Scientist: The target is the bacterial DNA-binding transcriptional regulator BolA: MMNDVQAELEARLIAALSPTELSVMDESHLHAGHVGARGGARHFAVRIVSLKFNGLTRMAQHRLVYAAMADLMPHPIHALRIESIATLV

The starting minibinder is: SVREALRTFRELRRAPYRGEDPITLDIDGEPFTFEREFIAELREIAAEAAAAVGSGDSREIRRIRLELAAHRLLYLAIQAEKARARRAAR

Modelled complex:
Amino acid sequence: MMNDVQAELEARLIAALSPTELSVMDESHLHAGHVGARGGARHFAVRIVSLKFNGLTRMAQHRLVYAAMADLMPHPIHALRIESIATLV
Amino acid sequence: SVREALRTFRELRRAPYRGEDPITLDIDGEPFTFEREFIAELREIAAEAAAAVGSGDSREIRRIRLELAAHRLLYLAIQAEKARARRAAR
């Protein structure tokens, strides 16, 4: 089940944003014992490079990421740490 | 940024809390208004940031915790923005 959450997040980001680079890391272990860790809630760090970010503010880039996976928050995904990067093409 | 988010959190902790009034914060140069239903979580995020700053964790772990708190703040701001827009459309 844990593996399925990360794979689902990756699939949604790929489908919505066509990234040239995507890295998703599970950081849930850094919050072990935290209330948000109960019930299978997960924390991920996302690094994502996409042409769809070009010309957008950081807030607008983050809005696009959240739009792709909003129904996964706050469960099973409690929080994301996002590094969004516009491509230079 | 983490630094900008920490400044915002310090201001929130120092301001008198009125309980019923919305709070408006500047986040990454944009104003966001948090209605009552968001204030408890806003203060929880601020408390997590304060705990991370004062912790005995390694420098890398503190950085990760603070970055996560900053991103939680940005997510909550977007949710608050959506909630205000839905109310205005009704």
């Amino acid at each position: 089940m844990m593996n399925d959450v990360q794979a689902e997040l990756e699939a949604r980001l790929i489908a919505a944003l066509s990234p040239t680079e995507l890295s998703v890391m599970d950081e849930s272990h850094l919050h072990a014992g935290h209330v948000g860790a109960r019930g299978g809630a997960r924390h991920f760090a996302v690094r994502i490079v996409s042409l769809k970010f070009n010309g957008l503010t950081r807030m607008a880039q983050h809005r696009l990421v959240y739009a792709a996976m909003a129904d996964l928050m706050p469960h099973p995904i409690h929080a994301l740490r996002i590094e969004s990067i516009a491509t230079l093409v | 940024s983490v630094r900008e988010a920490l400044r915002t959190f310090r201001e929130l902790r120092r301001a008198p809390y009125r309980g019923e009034d919305p709070i408006t914060l500047d986040i990454d140069g944009e104003p966001f208004t948090f209605e009552r239903e968001f204030i408890a979580e806003l203060r929880e995020i601020a408390a997590e940031a304060a705990a991370a700053v004062g912790s005995g964790d390694s420098r890398e772990i503190r950085r990760i915790r603070l970055e996560l708190a900053a991103h939680r703040l940005l997510y909550l701001a977007i949710q608050a923005e959506k909630a205000r827009a839905r109310r205005a459309a009704r």

Every structure and effect on binding here comes from computation, not experiment.

Does the binder bind better with glutamate 30 to tryptophan, leucine 68 to isoleucine, histidine 71 to isoleucine and glutamate 81 to aspartate?

Colleague: No, it is predicted to bind worse, and cannot be placed reliably. Both glutamates originally form salt bridges with target Arg63, so losing or shortening them may hurt, but no substitution can be singled out.

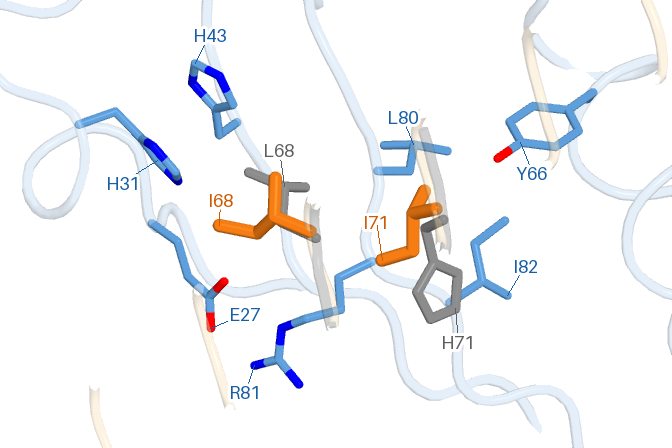
Histidine 71 and leucine 68 to isoleucine, overlaid on the earlier pose, with old side chains gray, new ones orange, and target residues including His31 and Arg81 blue. Throughout, dashed lines are the polar contacts of just the one model drawn; only those that persist from model to model count as bonds in the text.

Scientist: Does the candidate with aspartate 28 to valine and leucine 74 to serine bind more tightly than the template, our best so far?

Colleague: No; predicted binding is weaker, with an uncertain pose. The binder's Leu74 rests against target Met59, and serine may be too small to replace it. Asp28 has no steady partner in the template.

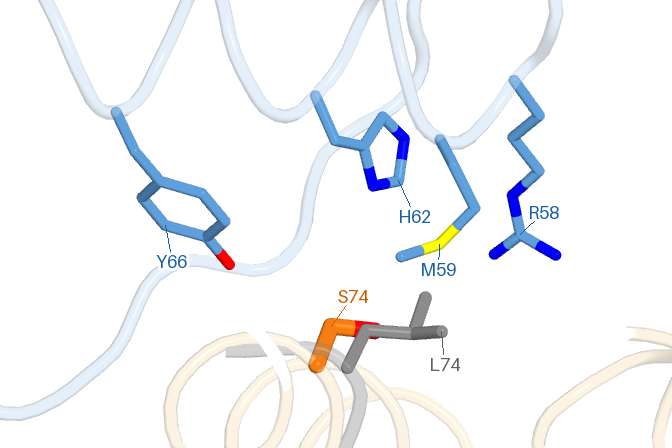
Leucine 74 to serine, overlaid on the template pose near target Met59.

Scientist: Is it a worse binder after arginine 72 to leucine and leucine 74 to valine?

Colleague: Yes, it is expected to bind worse. The original side chains touch target Ala79 and Met59, respectively. Shorter ones might not reach, though no dependable model shows this.

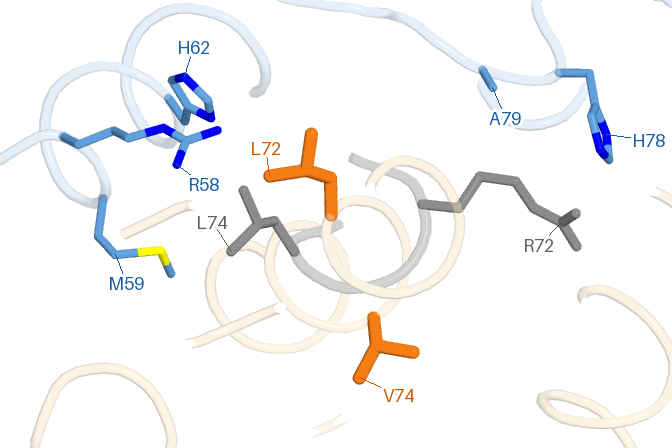
Arginine 72 to leucine and leucine 74 to valine, overlaid near target Ala79 and Met59.

Scientist: What happens with glutamate 30 to arginine, phenylalanine 32 to leucine, histidine 71 to phenylalanine and arginine 72 to lysine?

Colleague: Predicted binding goes down, and the pose is unclear. Arginine could repel target Arg63, while phenylalanine cannot reproduce histidine's hydrogen bond to the target's Ile82 backbone.

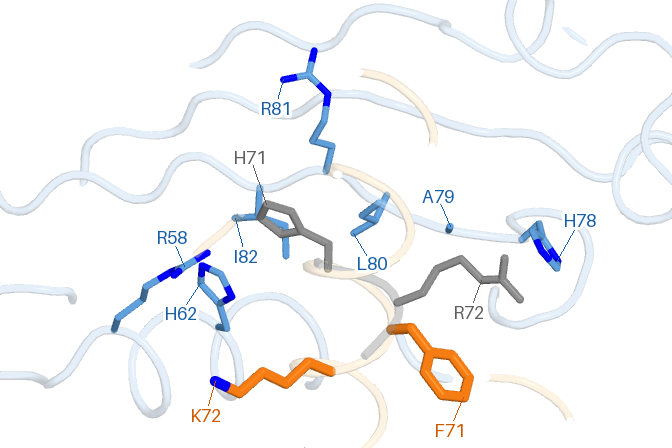
Histidine 71 to phenylalanine and arginine 72 to lysine, overlaid near target Ala79 and Ile82.

Scientist: Can you tell me how binding shifts, if at all, with glutamate 67 to aspartate?

Colleague: It shifts far upward in the prediction, making this the template. Both acids form a salt bridge with target Arg81, and binder Ile78 now also touches target His62. Those contacts hardly explain so large a gain.

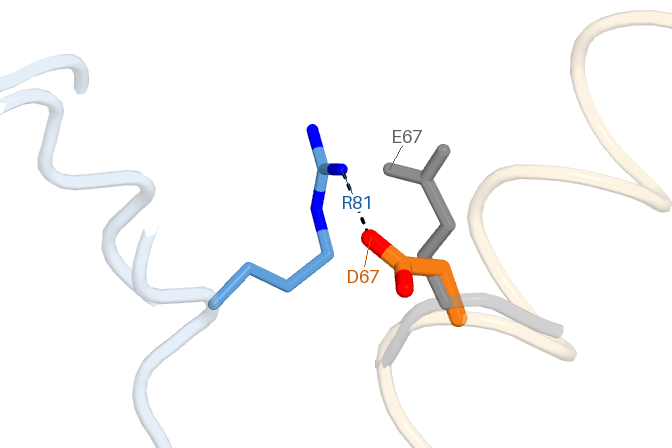
Glutamate 67 to aspartate beside target Arg81.

Scientist: Weaker or stronger: histidine 71 to glycine?

Colleague: Weaker, as modelled. Glycine's backbone hydrogen-bonds to target Tyr66, but that apparently doesn't repay losing histidine's contacts with target Arg81 and Ile82 here. Binder Ile78 also loses target Met59 and His62.

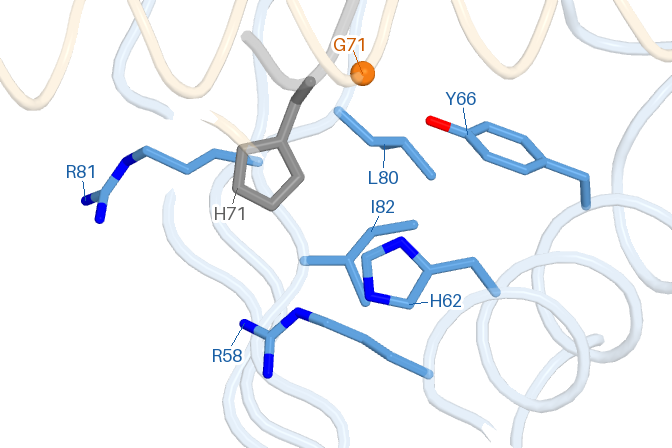
Histidine 71 to glycine near target Tyr66, Arg81 and Ile82.

Scientist: Does it bind better with histidine 71 to glutamate and isoleucine 78 to serine?

Colleague: No, far worse by prediction, with no trustworthy pose. Binder Ile78 nestles among target Met59, His62, Arg63 and Tyr66. Small, polar serine probably sacrifices that packing, though the glutamate may contribute.

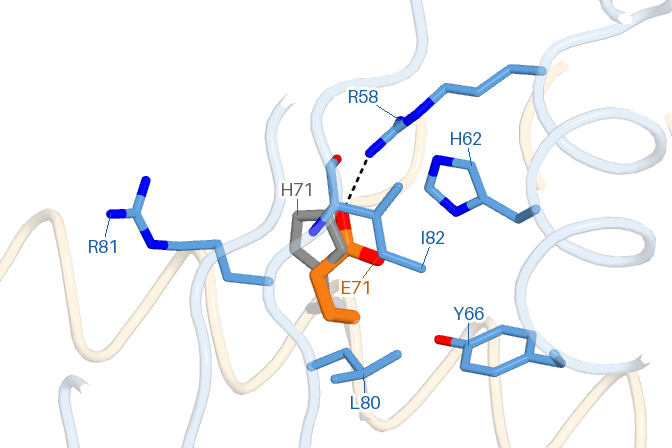
Histidine 71 to glutamate near target Arg58, His62 and Arg81.

Scientist: Do isoleucine 64 to arginine and histidine 71 to asparagine tighten binding?

Colleague: No, computed binding is essentially unchanged, so the template stays. Asparagine preserves histidine's contacts. The arginine gains a salt bridge to target Glu27 but approaches the like-charged target Arg81, whose bridge to binder Asp67 disappears. These effects may cancel.

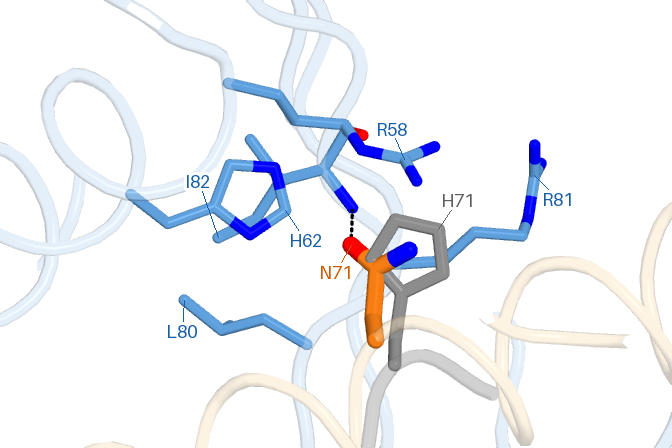
Histidine 71 to asparagine near target Arg81 and Ile82.

Scientist: Is it a worse binder after aspartate 67 to leucine?

Colleague: Yes, far worse in the prediction, without a reliable pose. Leucine cannot form the salt bridge to target Arg81, and its branched, greasy bulk may fit poorly there.

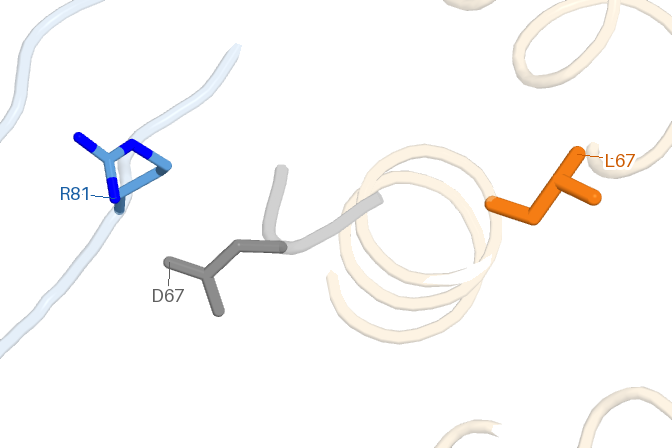
Aspartate 67 to leucine, overlaid beside target Arg81.

Scientist: What happens with leucine 68 to tyrosine and histidine 71 to aspartate?

Colleague: Predicted binding goes up, and both carry forward. Tyrosine keeps leucine's contacts, reaches target Phe44 and Leu80, and hydrogen-bonds to target Glu27. Aspartate adds a salt bridge to target Arg58 and hydrogen bonds to target His62 and Tyr66. Either could drive the gain.

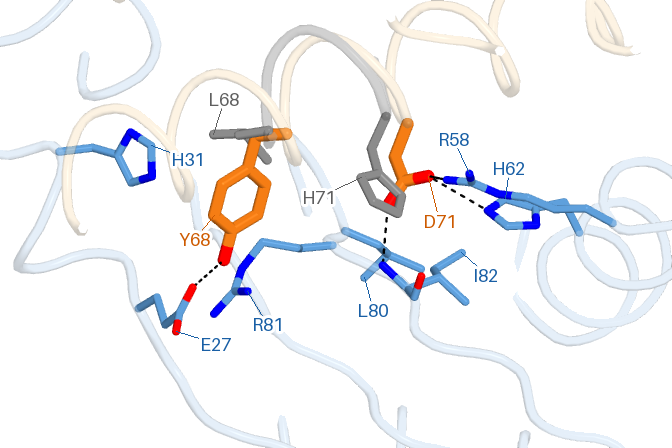
Leucine 68 to tyrosine and histidine 71 to aspartate near target Glu27, Arg58 and His62.

Scientist: How does binding shift, if at all, with aspartate 71 to glycine?

Colleague: Upward, as computed, so glycine joins the template. It retains only the backbone hydrogen bond to target Tyr66, but binder Arg72, Leu74 and Tyr75 gain target His78, Tyr66 and Ala70, respectively. Perhaps the helix settles differently. Since glycine loses to histidine in the earlier template, its value may depend on its neighbours.

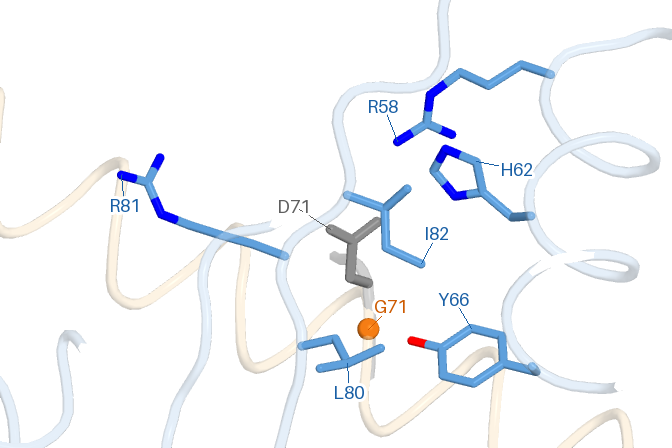
Aspartate 71 to glycine near target Arg58, His62 and Tyr66.

Scientist: Weaker or stronger: isoleucine 64 to arginine with leucine 74 to tyrosine?

Colleague: Weaker, by prediction. Tyrosine gives up target Tyr66 and hydrogen-bonds to target Arg58, which loses its salt bridge to binder Asp28. The new arginine again pairs with target Glu27 but may repel target Arg81.

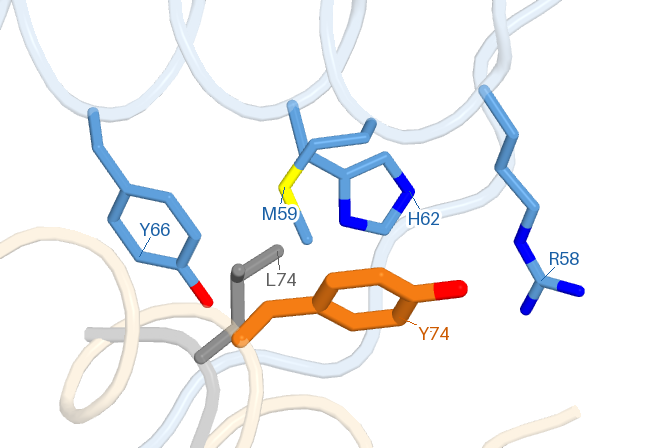
Leucine 74 to tyrosine near target Arg58, Met59 and Tyr66.

Scientist: Does it bind better with phenylalanine 32 to aspartate, aspartate 67 to tyrosine, tyrosine 68 to lysine and isoleucine 78 to methionine?

Colleague: No, predicted binding is far worse, and the placement is doubtful. Plausible costs include the rings lying against target Met59 and His43, and the acid paired with target Arg81.

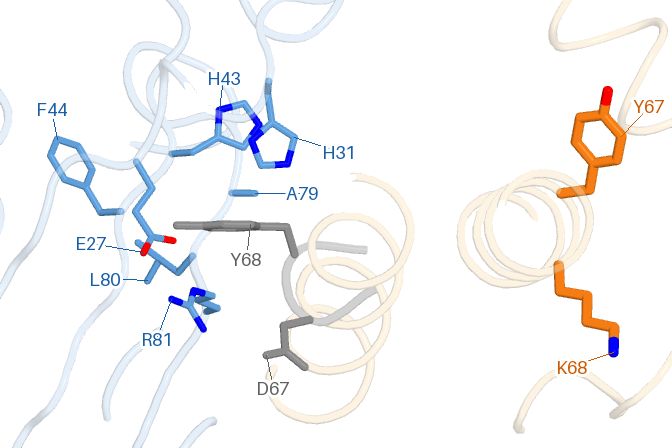
Aspartate 67 to tyrosine and tyrosine 68 to lysine, overlaid near target His43 and Arg81.

Scientist: Does the candidate with aspartate 67 to glutamate and tyrosine 68 to histidine bind more tightly?

Colleague: No, modelled binding is essentially unchanged, and neither is kept. Glutamate maintains the bridge to target Arg81, while histidine covers much of tyrosine's patch and hydrogen-bonds to target Glu27 and His31.

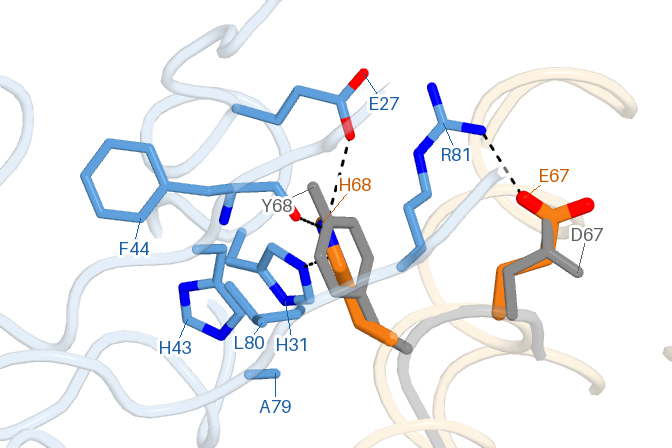
Aspartate 67 to glutamate and tyrosine 68 to histidine near target Glu27, His31 and Arg81.

Scientist: Is it worse after aspartate 67 to glutamate alone?

Colleague: No, it is expected to bind about the same, so the template stands. Either acid pairs with target Arg81. Aspartate's earlier advantage seems specific to that earlier design.

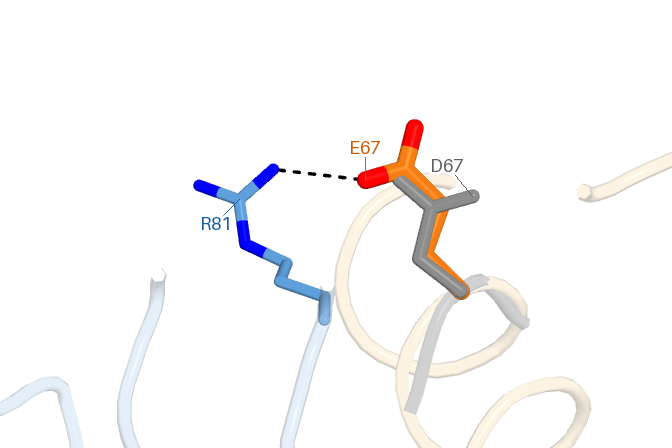
Aspartate 67 to glutamate beside target Arg81.

Scientist: What happens with glutamate 30 to proline?

Colleague: Computed binding goes down. Proline loses both the salt bridge to target Arg63 and the contact with target Met59, and may also distort the binder's second strand.

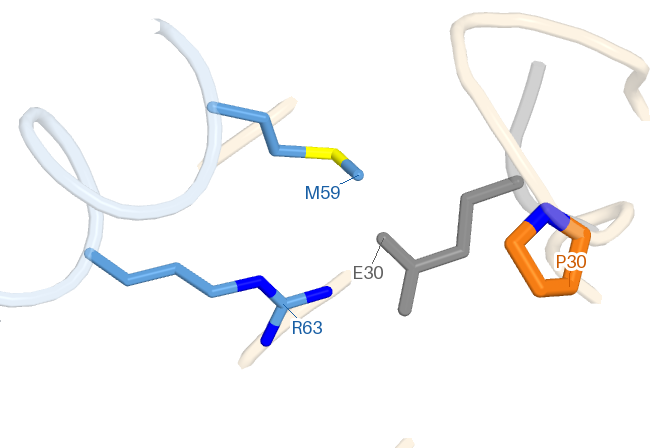
Glutamate 30 to proline near target Met59 and Arg63.

Scientist: How does binding shift, if at all, with proline 16 to leucine, aspartate 67 to alanine and tyrosine 68 to histidine?

Colleague: Upward in the prediction, and all three carry forward. Alanine touches target Arg81 without a salt bridge, histidine adds a hydrogen bond to target His31, and binder Glu48 gains one to target His78. The leucine makes no steady target contact. Their contributions cannot be separated.

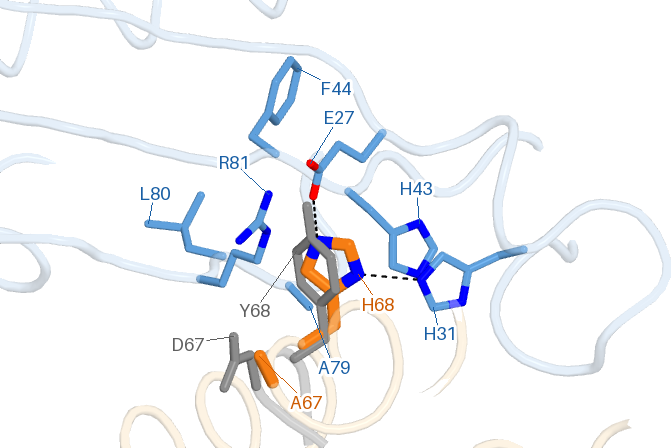
Aspartate 67 to alanine and tyrosine 68 to histidine near target Glu27, His31 and Arg81.

Scientist: Weaker or stronger: alanine 51 to aspartate, alanine 67 to glutamate, leucine 74 to threonine and tyrosine 75 to phenylalanine?

Colleague: Stronger, as modelled, and all are kept. Aspartate, on the second helix, gains a hydrogen bond to target His34, and glutamate restores the bridge to target Arg81. Threonine retains only target Met59. Phenylalanine keeps tyrosine's packing but loses its hydrogen bond to the target's Met73 backbone. The gains presumably outweigh the losses.

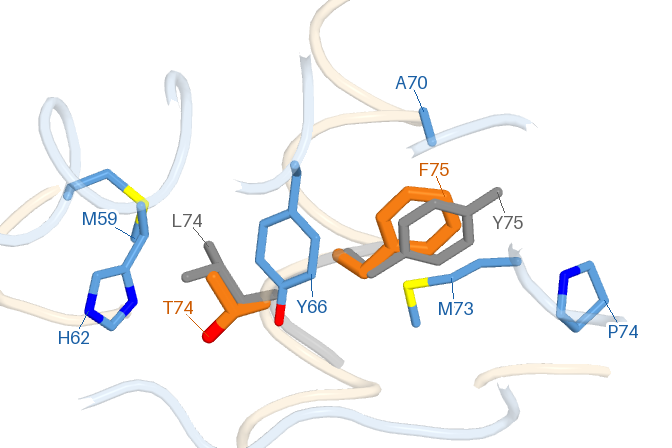
Leucine 74 to threonine and tyrosine 75 to phenylalanine near target Met59, Tyr66 and Met73.

Scientist: Which design is best overall?

Colleague: That last candidate, predicted to bind far better than the start: SVREALRTFRELRRALYRGEDPITLDIDGEPFTFEREFIAELREIAAEAADAVGSGDSREIRRIRLEHAAGRLTFLAIQAEKARARRAAR

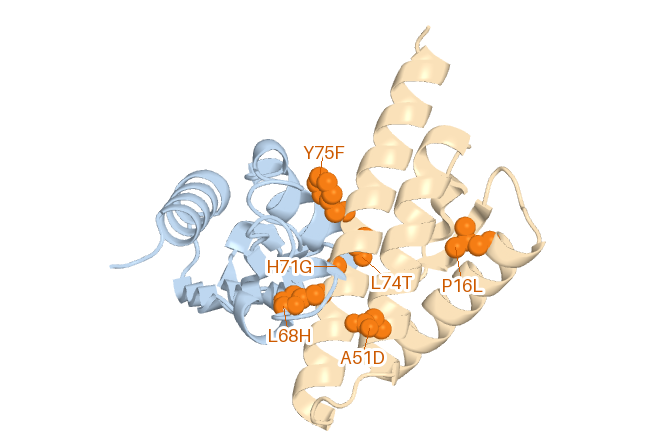
The final complex, with the target pale blue, the binder pale orange and side chains differing from the start as orange spheres.

Scientist: What does this target want from a binder?

Colleague: The binder's third helix carries most of the interface. The predictions favor a hydrogen-bonding ring at 68, tyrosine or histidine, facing target Glu27 and His31, and in that setting glycine at 71. The best design also keeps an aromatic ring at 75 and isoleucine at 78 against target Tyr66, phenylalanine at 32 against target Met59, and acids at 28, 30 and 81 facing target Arg58 and Arg63. Of those, only 30 is tested alone.

At binder position 67, beside target Arg81, the predictions accept either acid, or alanine in combination, but disfavor leucine. They also disfavor proline at 30. Serine at 78 and serine, valine or tyrosine at 74 deserve caution, though each fares poorly alongside other substitutions and is never isolated.